# A nanobody interface on an Acetobacteraceae NUDIX hydrolase

A tryptophan on a strand was the landmark of this site on a NUDIX hydrolase from Acetobacteraceae. The site also took in several leucines, a polar helix face and loops bearing charged side chains.

Target sequence: MVNLDPPALPLVAALPYRLGRHGLEILLINSRATRGWSIPKGAPSDARHPHRTAEIEAFQQAGVRGAMSRKALGPYASAWRLPEGGEQSAEVEIFPLLVSNEAATWPEKPHCRRVWFPAQEAAGKVEEDALAQIIRDWLAERVDNGRGLTKQARGRGGSRHG

Starting nanobody: EVQLVESGGGLVQAGGFLRLSCELRGSTFSSKGMAWFRQAPGKEREFVAGMLFNAHYAEFVKGRFTISRDNAKSTVYLQMSSLKPEDTAIYFCARAGGAGPEYSEEDIDYWGRGTQVTVSS

The two are predicted to dock like this:
């Protein structure tokens, strides 16, 4: 007997971030479709590498561009209700995007808000617990690795442990 | 600007065929679900079919319509066969706002202007 469970759909997302005056910040979006704070995401394309799709979605939904990581975070599991009933699951890969440009107008601006949050606060804002955990883990890894952005954001204090 | 441009509607006899097309301009096509809705005179707009990876159909379709998409042309299609007078309606193209196959009216961020389909006996 063959098990016919529906396969998870692949999705890709961008995690837009920057180094602000007071430390690392993450850009979240909010729309009717996201039903709360989330990150730009969409279905991958056969014509593009996944990180390129994530880059495109970041501009379409949030109007941001920058240096896109080729290394994914996650994946994490998500799900939707189907119009005929039942659920469709998805696996979401996340690509960090170091933002260098924010457009004043972008394709989905009429339906999609964008807001920068302090990075630790952003993890508490997102609707999905699994996404929140990926953000927290990513932030912890950056601090442990001693990356220049996190060191400079904390430089007056002088200690990564304190 | 994001636009949805429908075409292919018209008058057809019962039992006939039509192919509706809808081109998305001004935004990403391949990463979003696309759908067809319809509205008959005096009735509420109702879901007909939607597709991102897999096709989903309203129960009344009963295998008579096929949704498909061509990502290279940013176009979604509705192949309609075995048409009945009760299929007479304005057919709207729609793009879902989210990344999933969510096709309630509140999940739609862009609507086309609609194309009339009239099925005569």
């Amino acid at each position: 007997m063959v098990n016919l469970d529906p396969p998870a759909l692949p999705l890709v997302a961008a995690l837009p971030y920057r180094l602000g005056r007071h430390g690392l910040e993450i850009l979240l979006i909010n729309s009717r479709a996201t039903r709360g704070w989330s990150i730009p995401k969409g279905a991958p394309s056969d014509a593009r590498h996944p990180h390129r799709t994530a880059e495109i979605e970041a501009f379409q939904q949030a109007g941001v561009r920058g240096a896109m990581s080729r290394k994914a975070l996650g994946p994490y599991a998500s799900a939707w209700r189907l119009p005929e009933g039942g659920e469709q699951s998805a696996e979401v890969e996340i690509f960090p995007l170091l933002v260098s440009n924010e457009a004043a107008t972008w394709p989905e601006k009429p339906h999609c808000r964008r807001v920068w949050f302090p990075a630790q606060e952003a993890a508490g804002k997102v609707e999905e617990d699994a996404l929140a955990q990926i953000i927290r883990d990513w932030l912890a890894e950056r601090v442990d690795n001693g990356r220049g952005l996190t060191k400079q954001a904390r430089g007056r204090g002088g200690s990564r442990h304190g | 600007e994001v636009q949805l441009v429908e075409s292919g509607g018209g008058l057809v006899q019962a039992g006939g065929f039509l192919r509706l097309s809808c081109e998305l301009r001004g935004s990403t096509f391949s990463s979003k679900g696309m759908a067809w809705f319809r509205q008959a005179p005096g009735k509420e707009r109702e879901f007909v079919a939607g597709m991102l990876f897999n096709a989903h159909y309203a129960e009344f379709v009963k295998g008579r319509f096929t949704i498909s998409r061509d990502n290279a042309k940013s176009t979604v299609y509705l192949q309609m066969s075995s048409l009945k007078p009760e299929d007479t309606a304005i057919y709207f193209c729609a793009r879902a706002g989210g990344a999933g196959p969510e096709y309630s009216e509140e999940d739609i961020d862009y609507w086309g202007r609609g194309t009339q389909v009239t099925v005569s006996s």

All structures and binding effects described here were computed, and none was tested by experiment.

## CDR3 at the strands and CDR1 at the helix

Trial 1 assessed Ala99Leu/Pro101Tyr, and the variant was predicted to bind less strongly than the starting design. In CDR3, Ala99 had rested on the target's Leu11, Lys41 and Gly42, and Pro101 on its Leu9, Trp80, Leu82 and Gln88. The larger pair may have crowded this surface, but no reliable pose emerged.

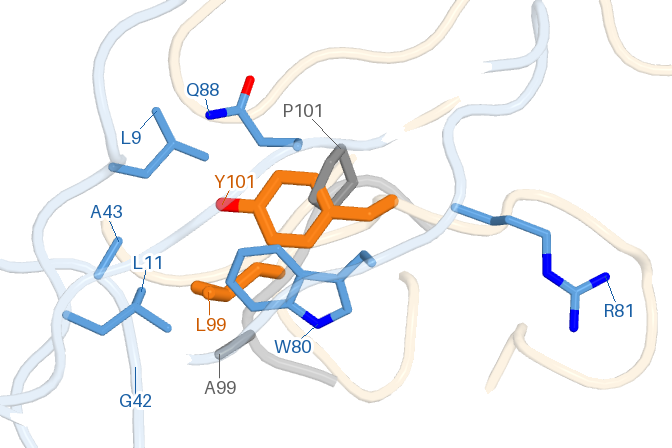
Ala99Leu/Pro101Tyr laid onto the earlier pose near target Leu9, Leu11 and Trp80, with old side chains gray, new ones orange and target residues blue. The close-ups each come from a single predicted structure, whose polar contacts are dashed; the text follows the consensus of the predictions, so the two can differ.

In trial 2, the complex bearing Ser31His/Lys32Glu/Leu52Gly was likely far looser. CDR1's Ser31 and Lys32 had held target Glu57 by a hydrogen bond and a salt bridge, while CDR2's Leu52 lay against target Ala43. The variant could not be placed with confidence, though a glutamate facing Glu57 would plausibly be repelled.

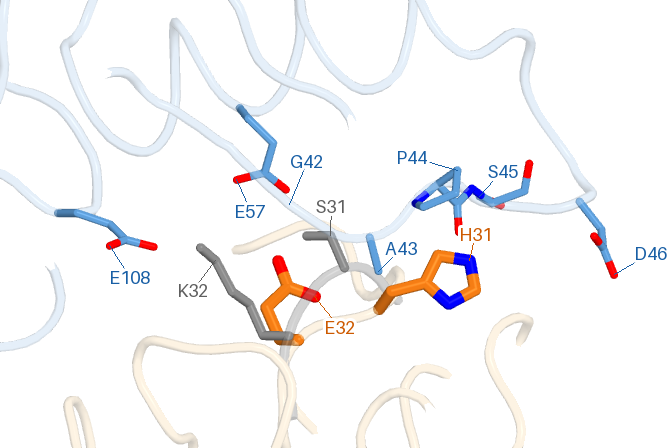
Ser31His/Lys32Glu laid onto the earlier pose near target Ala43, Glu57 and Glu108.

Swapped into the running best in trial 3, Ser27Glu/Ser31Ala/Glu102Tyr greatly impaired predicted binding. The two serines had hydrogen-bonded to Gln60 and Glu57 on the target helix, and binder Glu102 had leaned on target Trp80. Losing the serine hydroxyls may have loosened CDR1, although the new pose was uncertain.

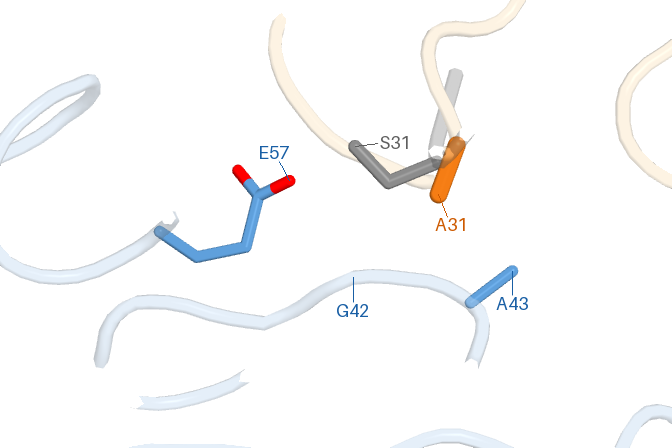
Ser31Ala beside target Gly42, Ala43 and Glu57.

In trial 4, the modeled interaction of Thr28Leu/Glu102Asn gained strength over the running best. Binder Leu28 kept threonine's contact with target Ile56 but lost a backbone hydrogen bond to target Gln60. In CDR3, Asn102 stayed on target Trp80, and Glu106 gained contact with target Arg35. Leucine may have suited the nonpolar Ile56 better, but neither mutation was tested alone. Both were carried forward.

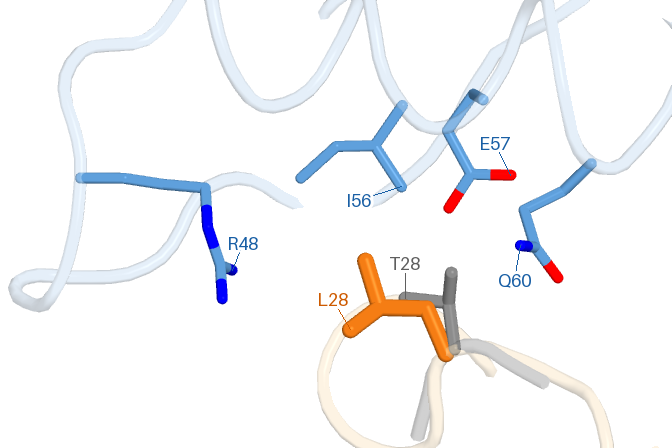
Thr28Leu near target Arg48, Ile56 and Gln60.

## The Pro83 loop and the Glu57 face

When His56Arg/Gly100Arg was introduced in trial 5, the predicted complex was much weaker. CDR2's His56 had fitted against target Leu82 and Glu84, hydrogen-bonding to the latter, while CDR3's Gly100 only grazed target Trp80. Two long, charged side chains may not have fitted, and there was no dependable pose to inspect.

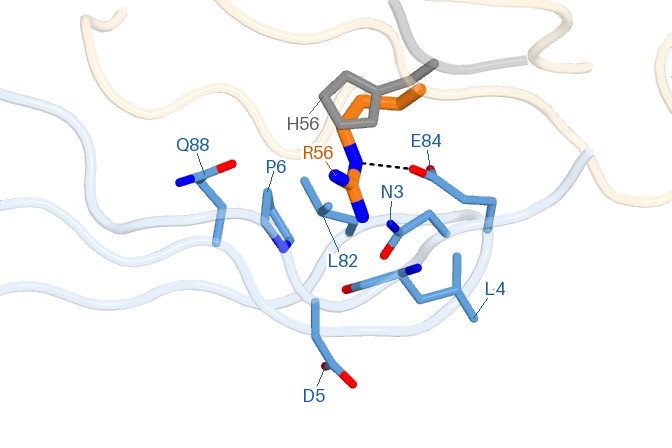
His56Arg near target Leu82, Glu84 and Gln88.

Trial 6 assessed Leu28His/Lys32Thr, which was expected to bind far less strongly than the running best. Binder Leu28 had covered target Ile56, and binder Lys32 had reached the target's Glu57 and Lys41 backbone. The new arrangement was unresolved, but threonine was probably too short to reach those partners.

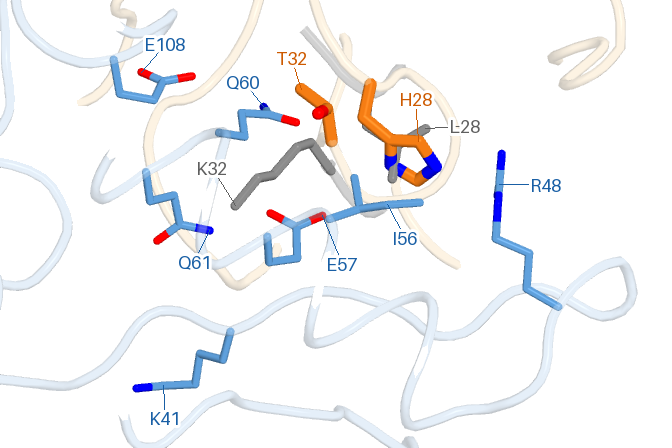
Leu28His/Lys32Thr near target Lys41, Ile56 and Glu57.

In trial 7, the complex bearing Tyr103Asp/Glu105Tyr was likely looser. In CDR3, Tyr105 took over the contact that Tyr103 had made with target Pro83, leaving Asp103 brushing target Trp80 and Arg81. Binder Ala99 and Pro101 also lost some packing, suggesting that a ring at position 105 did not support the loop in the same way.

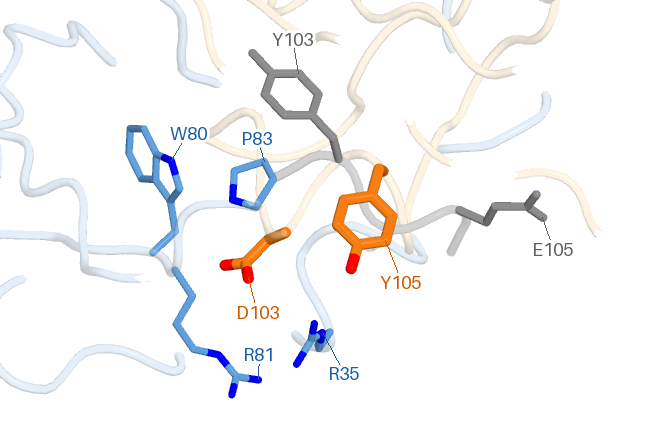
Tyr103Asp/Glu105Tyr near target Trp80, Arg81 and Pro83, with the old binder laid onto the new pose.

## The Glu108 loop and the Arg48 edge

Swapped into the running best in trial 8, Pro101Phe/Asp109Tyr boosted predicted binding. CDR3's Asp109 had sat near the like charge of target Glu108. Tyr109 instead lay against the target's Ala33 and His111 and made hydrogen bonds with both and with the target's Ser31. Binder Phe101 traded proline's broad packing for a backbone hydrogen bond to target Trp80. Relief of charge repulsion plausibly contributed, and both mutations were kept.

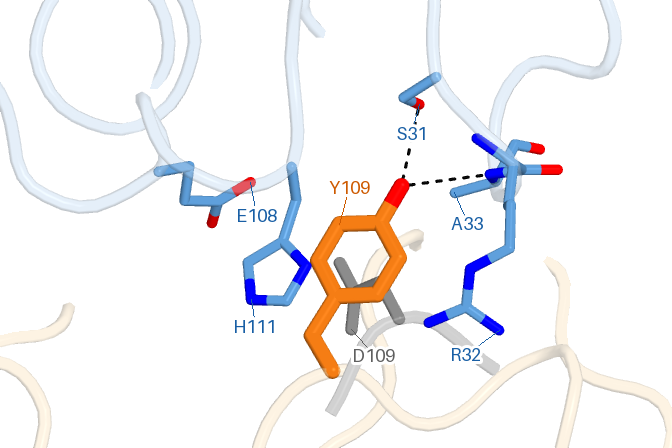
Asp109Tyr among target Ser31, Ala33, Glu108 and His111.

In trial 9, the modeled interaction of Leu28Thr/Tyr109Asp lost much strength against the running best. Binder Leu28 had by now bridged target Arg48 and Ile56, whereas threonine scarcely reached the helix. Binder Asp109 gave up tyrosine's contacts and again faced target Glu108. This double reversion supported the leucine and tyrosine as a pair without separating their contributions.

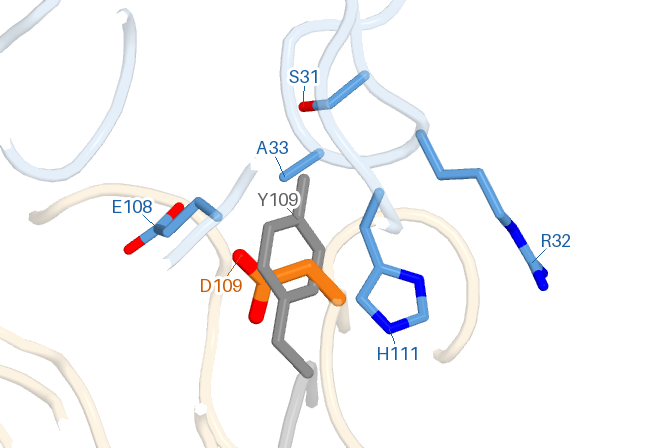
Tyr109Asp near target Ala33, Glu108 and His111.

When Leu28Met/Tyr110Thr was introduced in trial 10, the computed complex was far weaker. Binder Met28 retained target Ile56 but let go of Arg48. CDR3's Tyr110 had hydrogen-bonded to the target's Pro107 backbone and rested on its His111. Threonine, presumably too short, made no lasting contact.

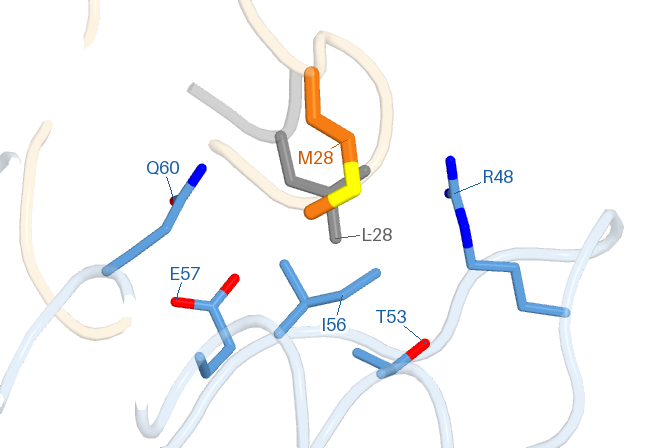
Leu28Met near target Arg48, Thr53 and Ile56.

Trial 11 assessed Ser30Lys/Gly97Asn, which was predicted to bind much less strongly. Binder Ser30 had skimmed target Ala43, Ser45 and Arg48, and lysine found no stable partner. Binder position 97 stayed on the fringe of target Ala33 and Glu108. These marginal contacts did not explain the large drop, although binder Leu28 and Ser31 also lost contacts, hinting at a disturbed CDR1.

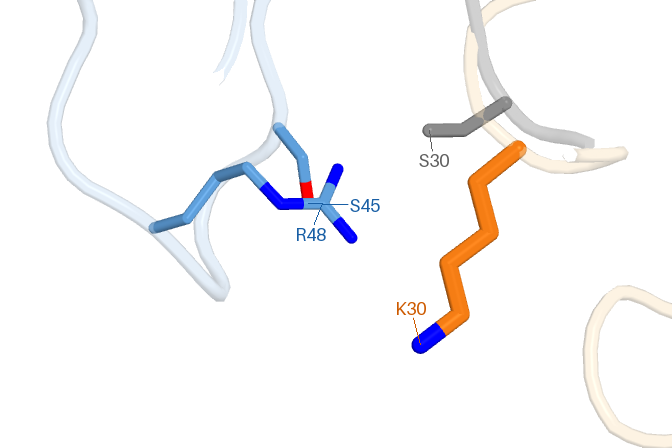
Ser30Lys beside target Ser45 and Arg48.

## CDR1 and CDR3 around the Ala43 loop

In trial 12, the complex bearing Ser31Arg/Ala99Asp/Tyr110Gln was likely looser. Binder Arg31 lost serine's hydrogen bonds to target Ala43 and Glu57, and binder Gln110 hardly reached target His111. Binder Asp99 met the target's Lys41 and Trp80 in place of its Leu11 and Gly42. A new bond from binder Ser30 to target Glu57 apparently did not make up the difference.

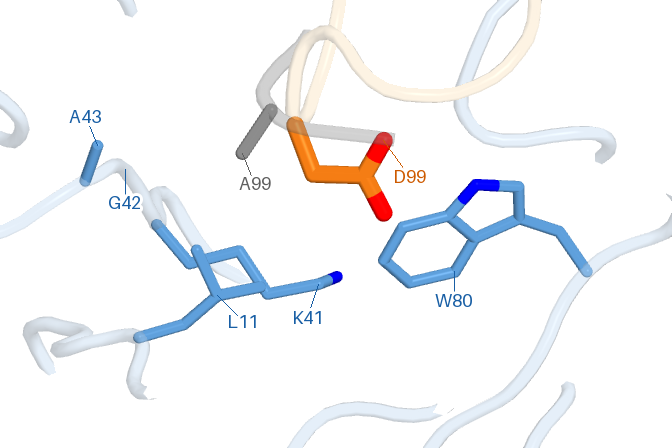
Ala99Asp among target Leu11, Lys41, Gly42 and Trp80.

Swapped into the running best in trial 13, Ser31Lys/Gly98Met/Tyr103Val sharply impaired predicted binding. In CDR3, Met98 reached target Gln61 and Glu108, which glycine had not, and Val103 stayed on target Pro83. However, the pose shifted, binder Lys31 lost serine's hydrogen bonds, and binder Leu28 left target Arg48 and Ile56. The losses in CDR1 probably outweighed the added packing.

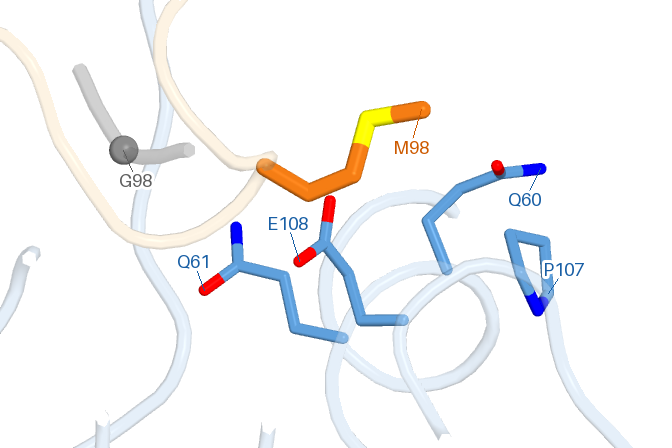
Gly98Met near target Gln61 and Glu108, with the old binder laid onto the new pose.

In trial 14, the modeled interaction of Ser31Ile/Phe101Leu roughly kept the strength of the running best, which stayed in place. Binder Ile31 lost serine's hydrogen bonds, while Leu101 met target Trp80 through packing instead of a backbone bond. New backbone hydrogen bonds from binder Gly98 to target Gln61 and Glu108 may have compensated, so losing the serine did not always bring a net cost.

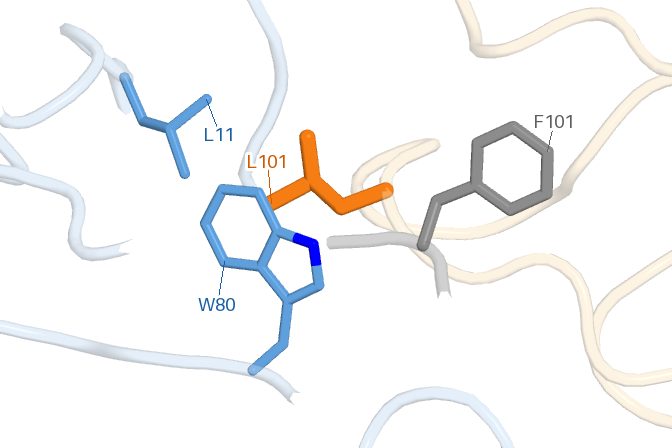
Phe101Leu beside target Leu11 and Trp80.

## The helix face and the loops at Pro83 and Arg35

When Lys32Tyr/Tyr103Phe/Ser104Leu was introduced in trial 15, the predicted complex was much tighter. Binder Lys32 had formed salt bridges with target Glu57 and Glu108. Tyr32 instead lay against Glu57 and hydrogen-bonded to it and to target Gln61, while binder Arg95 paired with Glu108. In CDR3, Phe103 stayed on target Pro83 and was joined by Leu104, where serine had made no steady contact. A hydrogen-bonding ring on the helix and more nonpolar cover for the proline could both have helped. All three mutations were carried forward.

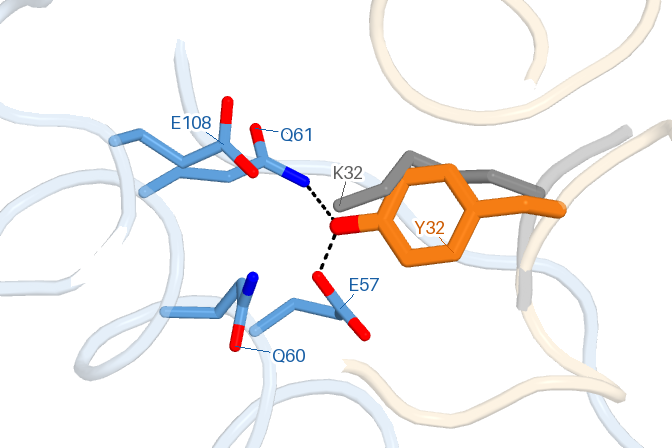
Lys32Tyr near target Glu57, Gln61 and Glu108.

In trial 16, the complex bearing Ser31Arg/Gly97Ala/Asp107Ala was likely far looser. Binder Arg31 formed a salt bridge with target Glu57, but serine's bonds to target Ala43 vanished, as did the bond from binder Tyr32 to Glu57. In CDR3, Ala97 remained marginal, and Ala107 lost aspartate's salt bridge to target Arg35. The new charge pairing seemed a poor exchange for that network.

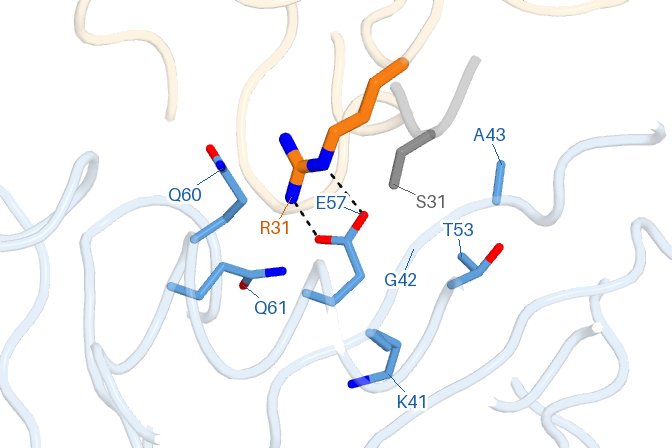
Ser31Arg near target Ala43, Glu57 and Gln60.

## The whole interface

The best design came from trial 15 and was predicted to bind far better than the start, with a confidently modeled interface. It carried Thr28Leu/Lys32Tyr/Pro101Phe/Glu102Asn/Tyr103Phe/Ser104Leu/Asp109Tyr.

Final nanobody: EVQLVESGGGLVQAGGFLRLSCELRGSLFSSYGMAWFRQAPGKEREFVAGMLFNAHYAEFVKGRFTISRDNAKSTVYLQMSSLKPEDTAIYFCARAGGAGFNFLEEDIYYWGRGTQVTVSS

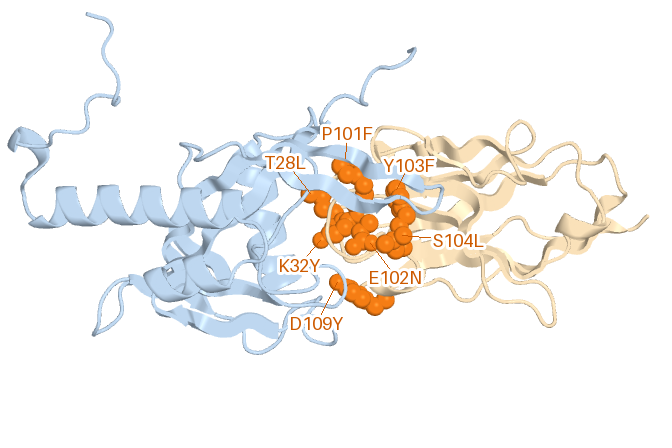
The final complex, with the target pale blue, the binder pale orange and side chains that differ from the start as orange spheres.

Because mutations always came in groups, the preferences at single positions remained inferences. In CDR1, the predictions favored leucine at 28 against target Arg48 and Ile56, a small hydroxyl side chain at 31 for target Ala43 and Glu57, and tyrosine at 32 for target Glu57 and Gln61. CDR2 retained nonpolar Leu52 and Phe53 on target Ala43, and His56 on target Leu82 and Glu84.

In CDR3, they favored a small residue at 99, a nonpolar one at 101 by target Trp80, and hydrophobic side chains at 103 and 104 around target Pro83. Tyrosines at 109 and 110 covered target His111, while binder Arg95 and Asp107 complemented target Glu108 and Arg35. The predictions argued against acidic residues facing target Glu57 or Glu108, long basic side chains at binder positions 30 and 31, and the loss of the ring at binder position 110.